Engineer: The target is a DUF7684 family protein from Sphingomonadales, possibly just one domain of it: MTPEYIWVRPGGPMPDLGPEPYLLLLVAEQGVEPEWRNELADHMIATGCFYFCAWGVDCTIWHDCVDMAVLEKFDFQDVPDEEFVMTTWHENEPLEEAMWFAHHCAGHPVTVFERCHILHLAQNAEQQRMLARYNAAVHAPLDEKGNAPWDGKGKEVRSP

The starting design is an 84-residue minibinder: GGPKFAARPYGAPENSEAGLKEQVQAAIGDEENKATRKKAQLRFKDHSQNSPTTKDAIRKLLDEVKDDPDVSPKLIAVLEELLA

Where does it sit?

Analyst: The binder's opening loop runs along the target's strand at Thr88 and Trp89. Its first helix lies by the target's Asp81, Phe84, Met86 and Pro109, and its second by Glu97, Trp100 and the loop around Lys145. All structures and binding effects here are model predictions, not experimental findings.

Engineer: The first trial combines K4H, K21R and L42A. Is it predicted to bind more strongly?

Analyst: No, it appears to bind far more weakly. In the starting binder, Lys4 pairs backbones with the target's Trp89, Lys21 rests against Met86 and Pro109, and Leu42 against Trp100. The variant has no reliable placement, so no single swap can be blamed.

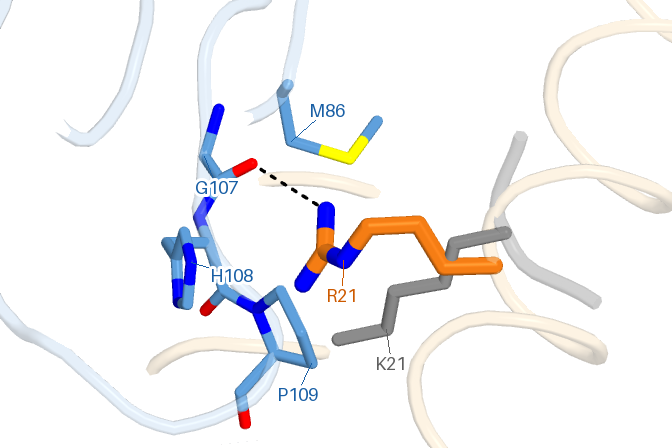
K21R near the target's Met86 and Pro109, with the old side chain gray, the new one orange and target residues blue. Each close-up shows one of several predicted models, with close polar atoms joined by dashes; the discussion ignores those that don't recur across predictions.

Engineer: Does binding get better or worse with K4E and P13M?

Analyst: Much worse, the prediction says, again without a dependable pose. One swap reverses the charge beside the target's Trp89; the other replaces a rigid loop proline that touches the target's Asp78. Either could unsettle the loop.

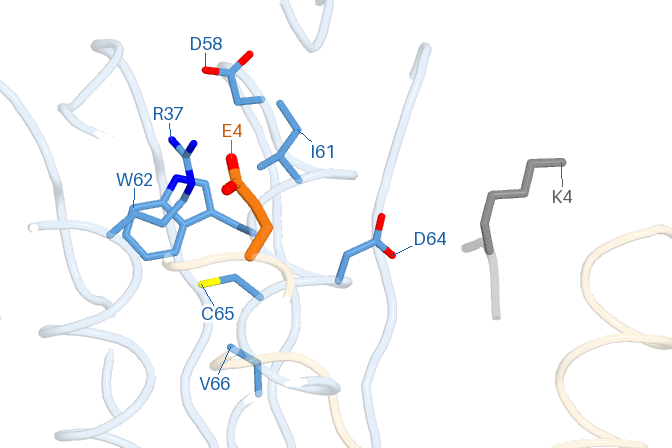
K4E, with the variant laid onto the earlier design's pose, shown with target residues including Asp58, Trp62 and Asp64.

Engineer: Does K21A alone outperform the starting design?

Analyst: It does, by a large predicted margin, and becomes the current lead. Ala21, in the first helix, gives up the target's Met86 but keeps Pro109, while the binder's Glu17 gains Pro109 and Val110. A long, charged side chain probably fits this nonpolar spot poorly, and a methyl group lets the helix settle.

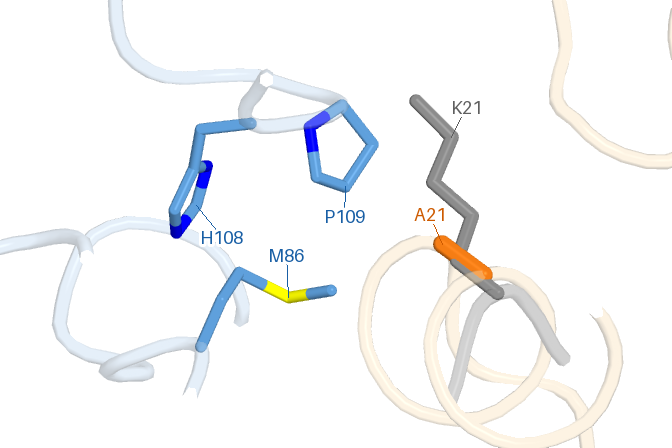
K21A beside the target's Met86, His108 and Pro109.

Engineer: Is adding E22Y, A35K and K45H worthwhile?

Analyst: Yes, it is predicted to bind better, and all three carry forward. The binder's Tyr22 keeps the target's Phe84 and adds Met86, plausible partners for an aromatic ring. In the second helix, Lys35 reaches the target's Glu144, and His45 lies against His104 and Cys105, leaving Ala106 and Gly107. The credit cannot be divided.

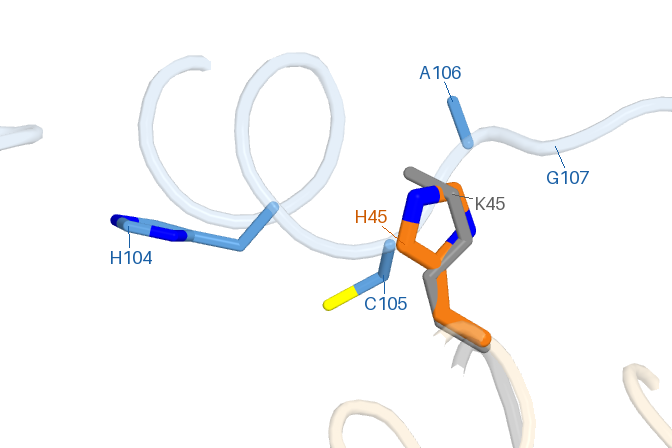
K45H beside the target's His104, Cys105, Ala106 and Gly107.

Engineer: Are F5V, A6G and Y22L together expected to strengthen binding?

Analyst: No, it appears weaker than the current lead. The binder's Val5 adds the target's His90 and Phe101, Gly6 pairs backbones with Trp89, and Leu22 keeps the tyrosine's partners. But the pose shifts, and the binder's Gly2 and Pro3 lose their holds on Glu93, Thr88 and Phe101. The new contacts may not repay that displacement.

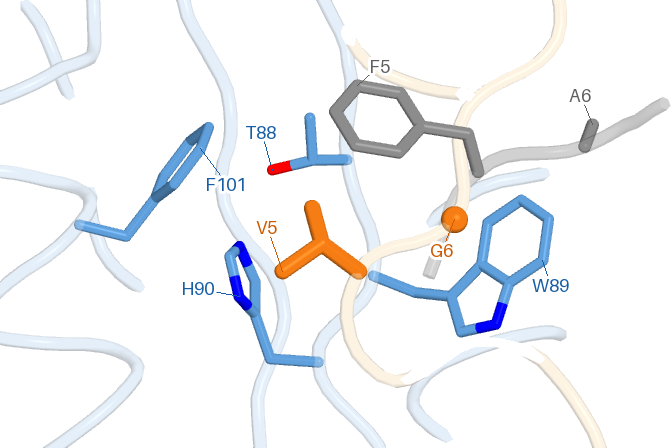
F5V and A6G by the target's Thr88, Trp89, His90 and Phe101, with the old binder laid onto the new pose.

Engineer: Better or worse with A21I?

Analyst: Far worse, most likely. Ile21 touches the target's Met86 as well as Pro109, but the binder's Ser16 and Gln25 lose hydrogen bonds to Asp81 and Tyr51. Since both lysine and isoleucine trail alanine, I infer that size matters here, even without a charge.

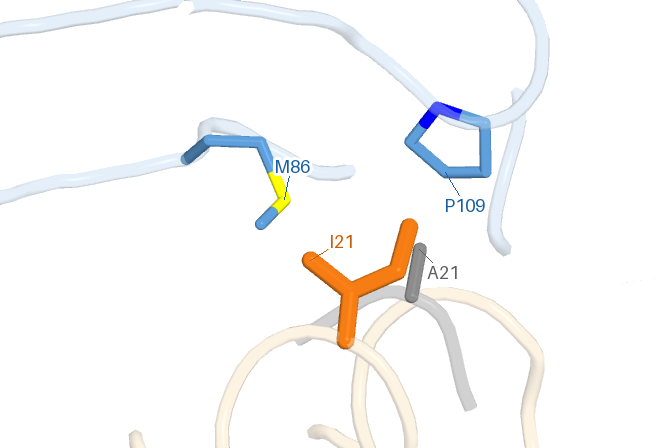
A21I beside the target's Met86 and Pro109.

Engineer: Does a variant with Q25E, K35A and S48M beat the current lead?

Analyst: No, predicted performance is on par, so the lead stays. The binder's Glu25 keeps the hydrogen bond to the target's Tyr51 and touches Met86, but lacks glutamine's donor for the Gly107 backbone. Ala35 loses Glu144, while Met48 reaches Pro109 where serine had no steady partner. These changes may be minor or may cancel.

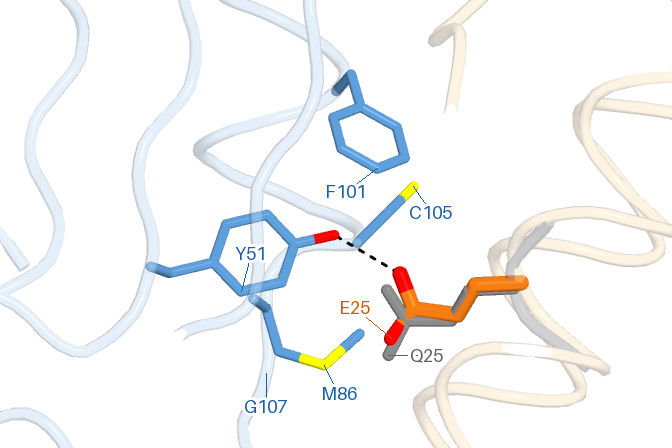
Q25E among target residues including Tyr51, Met86 and Gly107.

Engineer: Are A12I and E17P worth pursuing?

Analyst: No, modelled binding is far worse. The binder's Ile12 meets the target's Phe84 just as alanine does. Pro17, at the start of the first helix, has no backbone NH and loses the hydrogen bond to the target's Asp81; the binder's Ser16 and Ala18 lose theirs too. That aspartate seems to cap the helix, making proline the likelier cause, though it is not isolated.

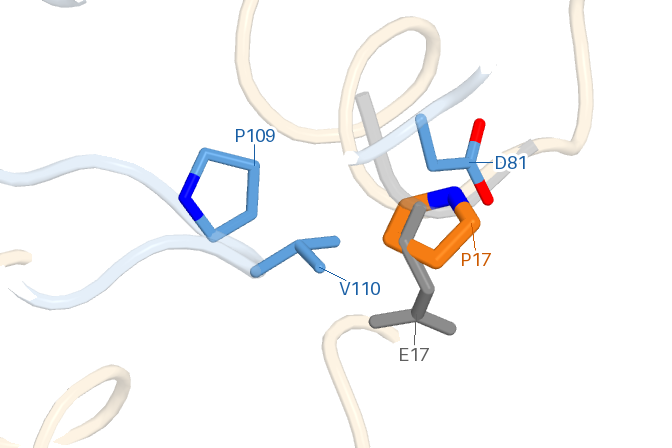
E17P beside the target's Asp81, Pro109 and Val110.

Engineer: Is L42A by itself predicted to bind more strongly?

Analyst: No, far more weakly. Leu42, in the second helix, packs against the target's Trp100 and His104, whereas alanine loses Trp100 and only grazes His104 and Cys105. Those rings apparently need a sizeable nonpolar partner. This swap may also have contributed to the first trial's result.

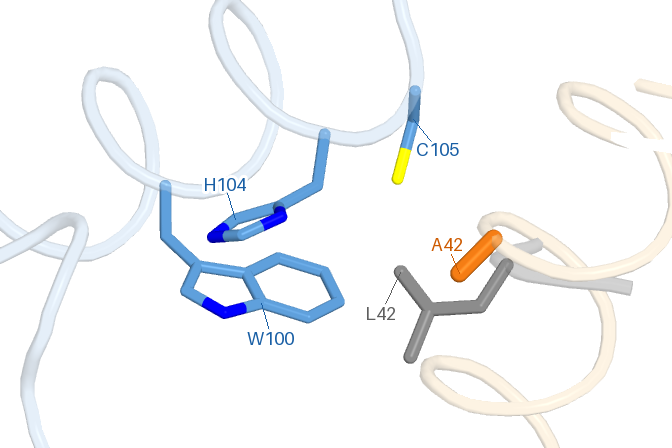
L42A beside the target's Trp100, His104 and Cys105.

Engineer: Which way does binding go with G29A and N33D?

Analyst: Better, most likely, and this becomes the current lead. Neither position steadily touches the target before or after, and although the binder's Lys38 gains the target's Leu142, the contacts do not really explain the result. Alanine may steady the first helix, and aspartate may favor the start of the second.

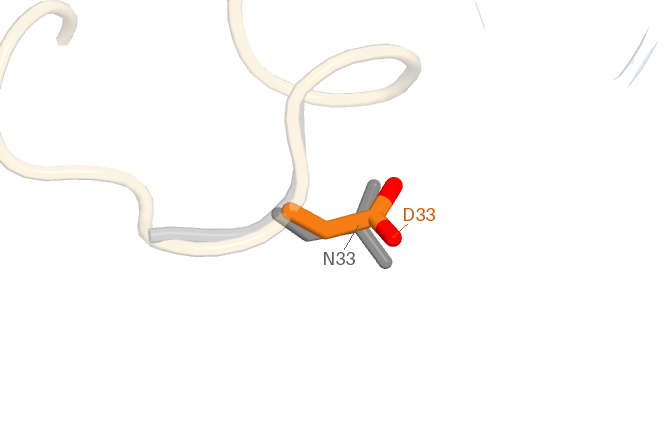
N33D, with no target residue close enough to be drawn.

Engineer: Do P3R, P9L and K35E together outperform the current lead?

Analyst: No, they are predicted to underperform it badly. The binder's Pro3 sits against the target's Thr88 and Phe101; Arg3 meets Trp89 instead. Position 9 trades a faint touch on Phe84 for one on Leu71, and Glu35 loses lysine's light contact around Glu144. The pose shifts and the binder's Lys4 leaves Trp89, which suggests a dislodged opening loop without identifying the responsible swap.

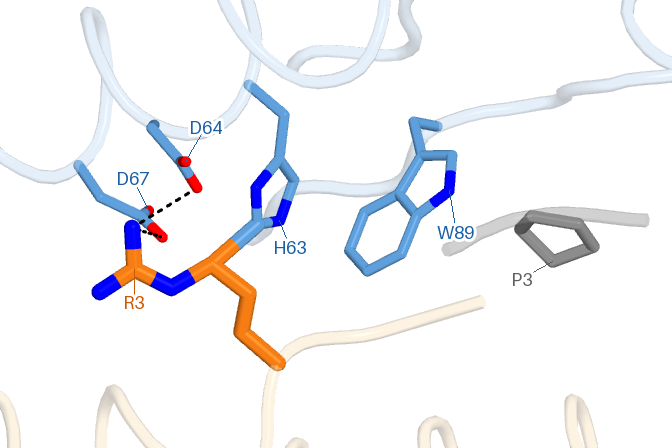
P3R near the target's His63, Asp64, Asp67 and Trp89, with the old binder laid onto the new pose.

Engineer: Is the K4M, E17R and H45T variant worth pursuing?

Analyst: No, it is expected to bind worse. The binder's Met4 preserves the contacts with the target's Trp89. Arg17 keeps its backbone bond to Asp81 but packs against Val110 instead. Thr45 hydrogen-bonds to the Cys105 backbone and loses His104, and the binder's Lys38 loses Leu142. The lost packing could matter, but the cause is unresolved.

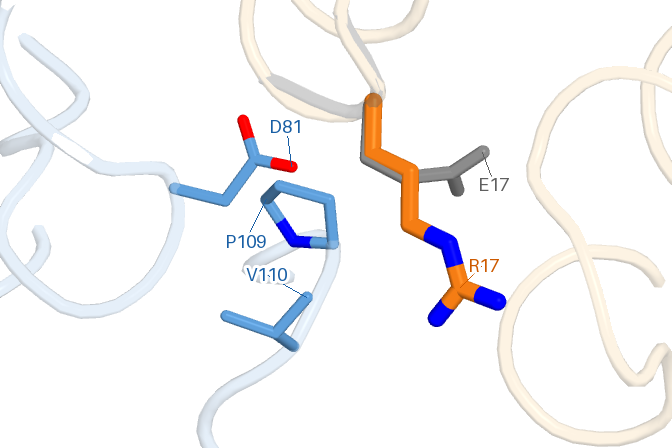
E17R beside the target's Asp81, Pro109 and Val110.

Engineer: Does K4P give stronger predicted binding?

Analyst: No, it appears far weaker. The binder's Lys4 pairs backbones with the target's Trp89, while Pro4 only rests on Thr88, and the binder's Gly2 and Pro3 lose their contacts too. Proline lacks an NH and restricts the backbone, which probably prevents this strand-like pairing.

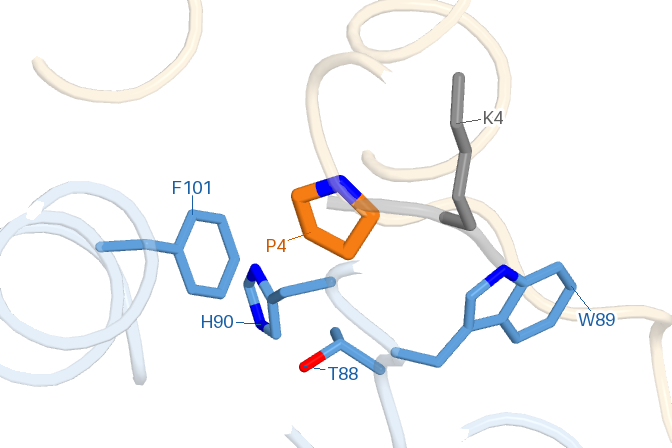
K4P by the target's Thr88, Trp89, His90 and Phe101.

Engineer: Better or worse with K35R?

Analyst: Most likely neither, so Lys35 stays. In the current lead it only brushes the target's Glu144, Lys145 and Gly146. Arg35 packs against them and forms backbone hydrogen bonds there, while the binder's Lys38 loses Leu142. Extra contact with this loop seems to buy little.

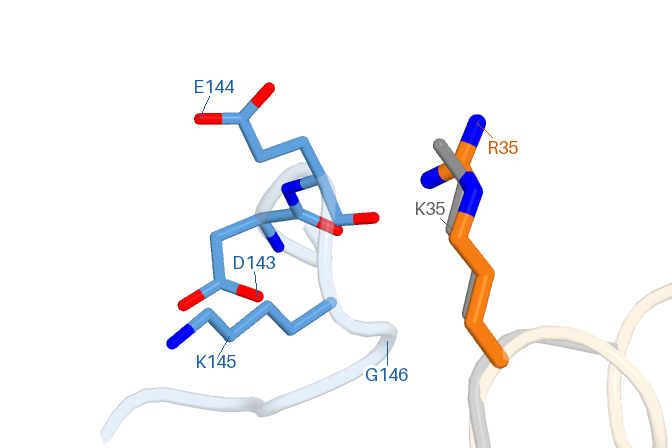
K35R beside the target's Asp143, Glu144, Lys145 and Gly146.

Engineer: Do F5Y, A6V and A18G improve on the current lead?

Analyst: No, the prediction puts them far below it. The binder's Tyr5 only skims the target's Thr88, which phenylalanine packs against, and Val6 remains as marginal as alanine. Gly18 loses the backbone bond to Asp81 and most of the packing on Phe84. Glycine may loosen the helix while the bulkier residues disturb the loop, but the effects cannot be separated.

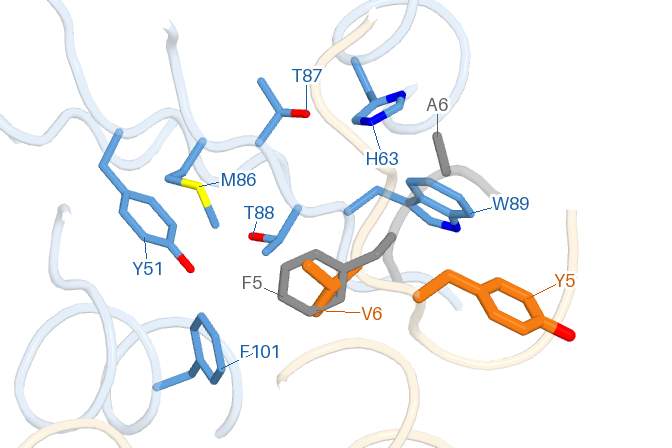
F5Y and A6V among target residues including Met86, Thr87, Thr88 and Trp89.

Engineer: Which design is best overall?

Analyst: The one carrying K21A, E22Y, G29A, N33D, A35K and K45H, which has a confidently modelled interface and is predicted to bind far better than the start: GGPKFAARPYGAPENSEAGLAYQVQAAIADEEDKKTRKKAQLRFHDHSQNSPTTKDAIRKLLDEVKDDPDVSPKLIAVLEELLA

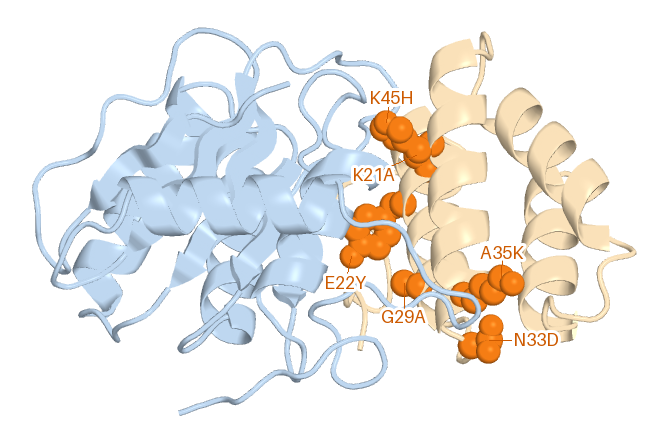
The whole final complex, with the target pale blue, the binder pale orange and side chains that differ from the start as orange spheres.

Engineer: What does this target want from a binder?

Analyst: The predictions favor a small residue at binder position 21, facing the target's Pro109, and a large nonpolar one at 42, against Trp100 and His104. They favor a backbone at position 4 that can pair with Trp89, and a first helix whose Ser16, Glu17 and Ala18 hydrogen-bond to Asp81.

With support only from combined swaps, they also favor the binder's Pro3 and Phe5 by the target's Thr88, Tyr22 against Phe84 and Met86, His45 against His104, and Ala29 and Asp33 away from the interface. The binder's Lys34 and Lys38 form salt bridges with the target's Glu97, though neither is varied, and position 35 takes lysine or arginine about equally.

They argue against bulk at 21, alanine at 42, proline at 4 and probably at 17, and swaps that add local contacts while pulling the opening loop or first helix off its anchors.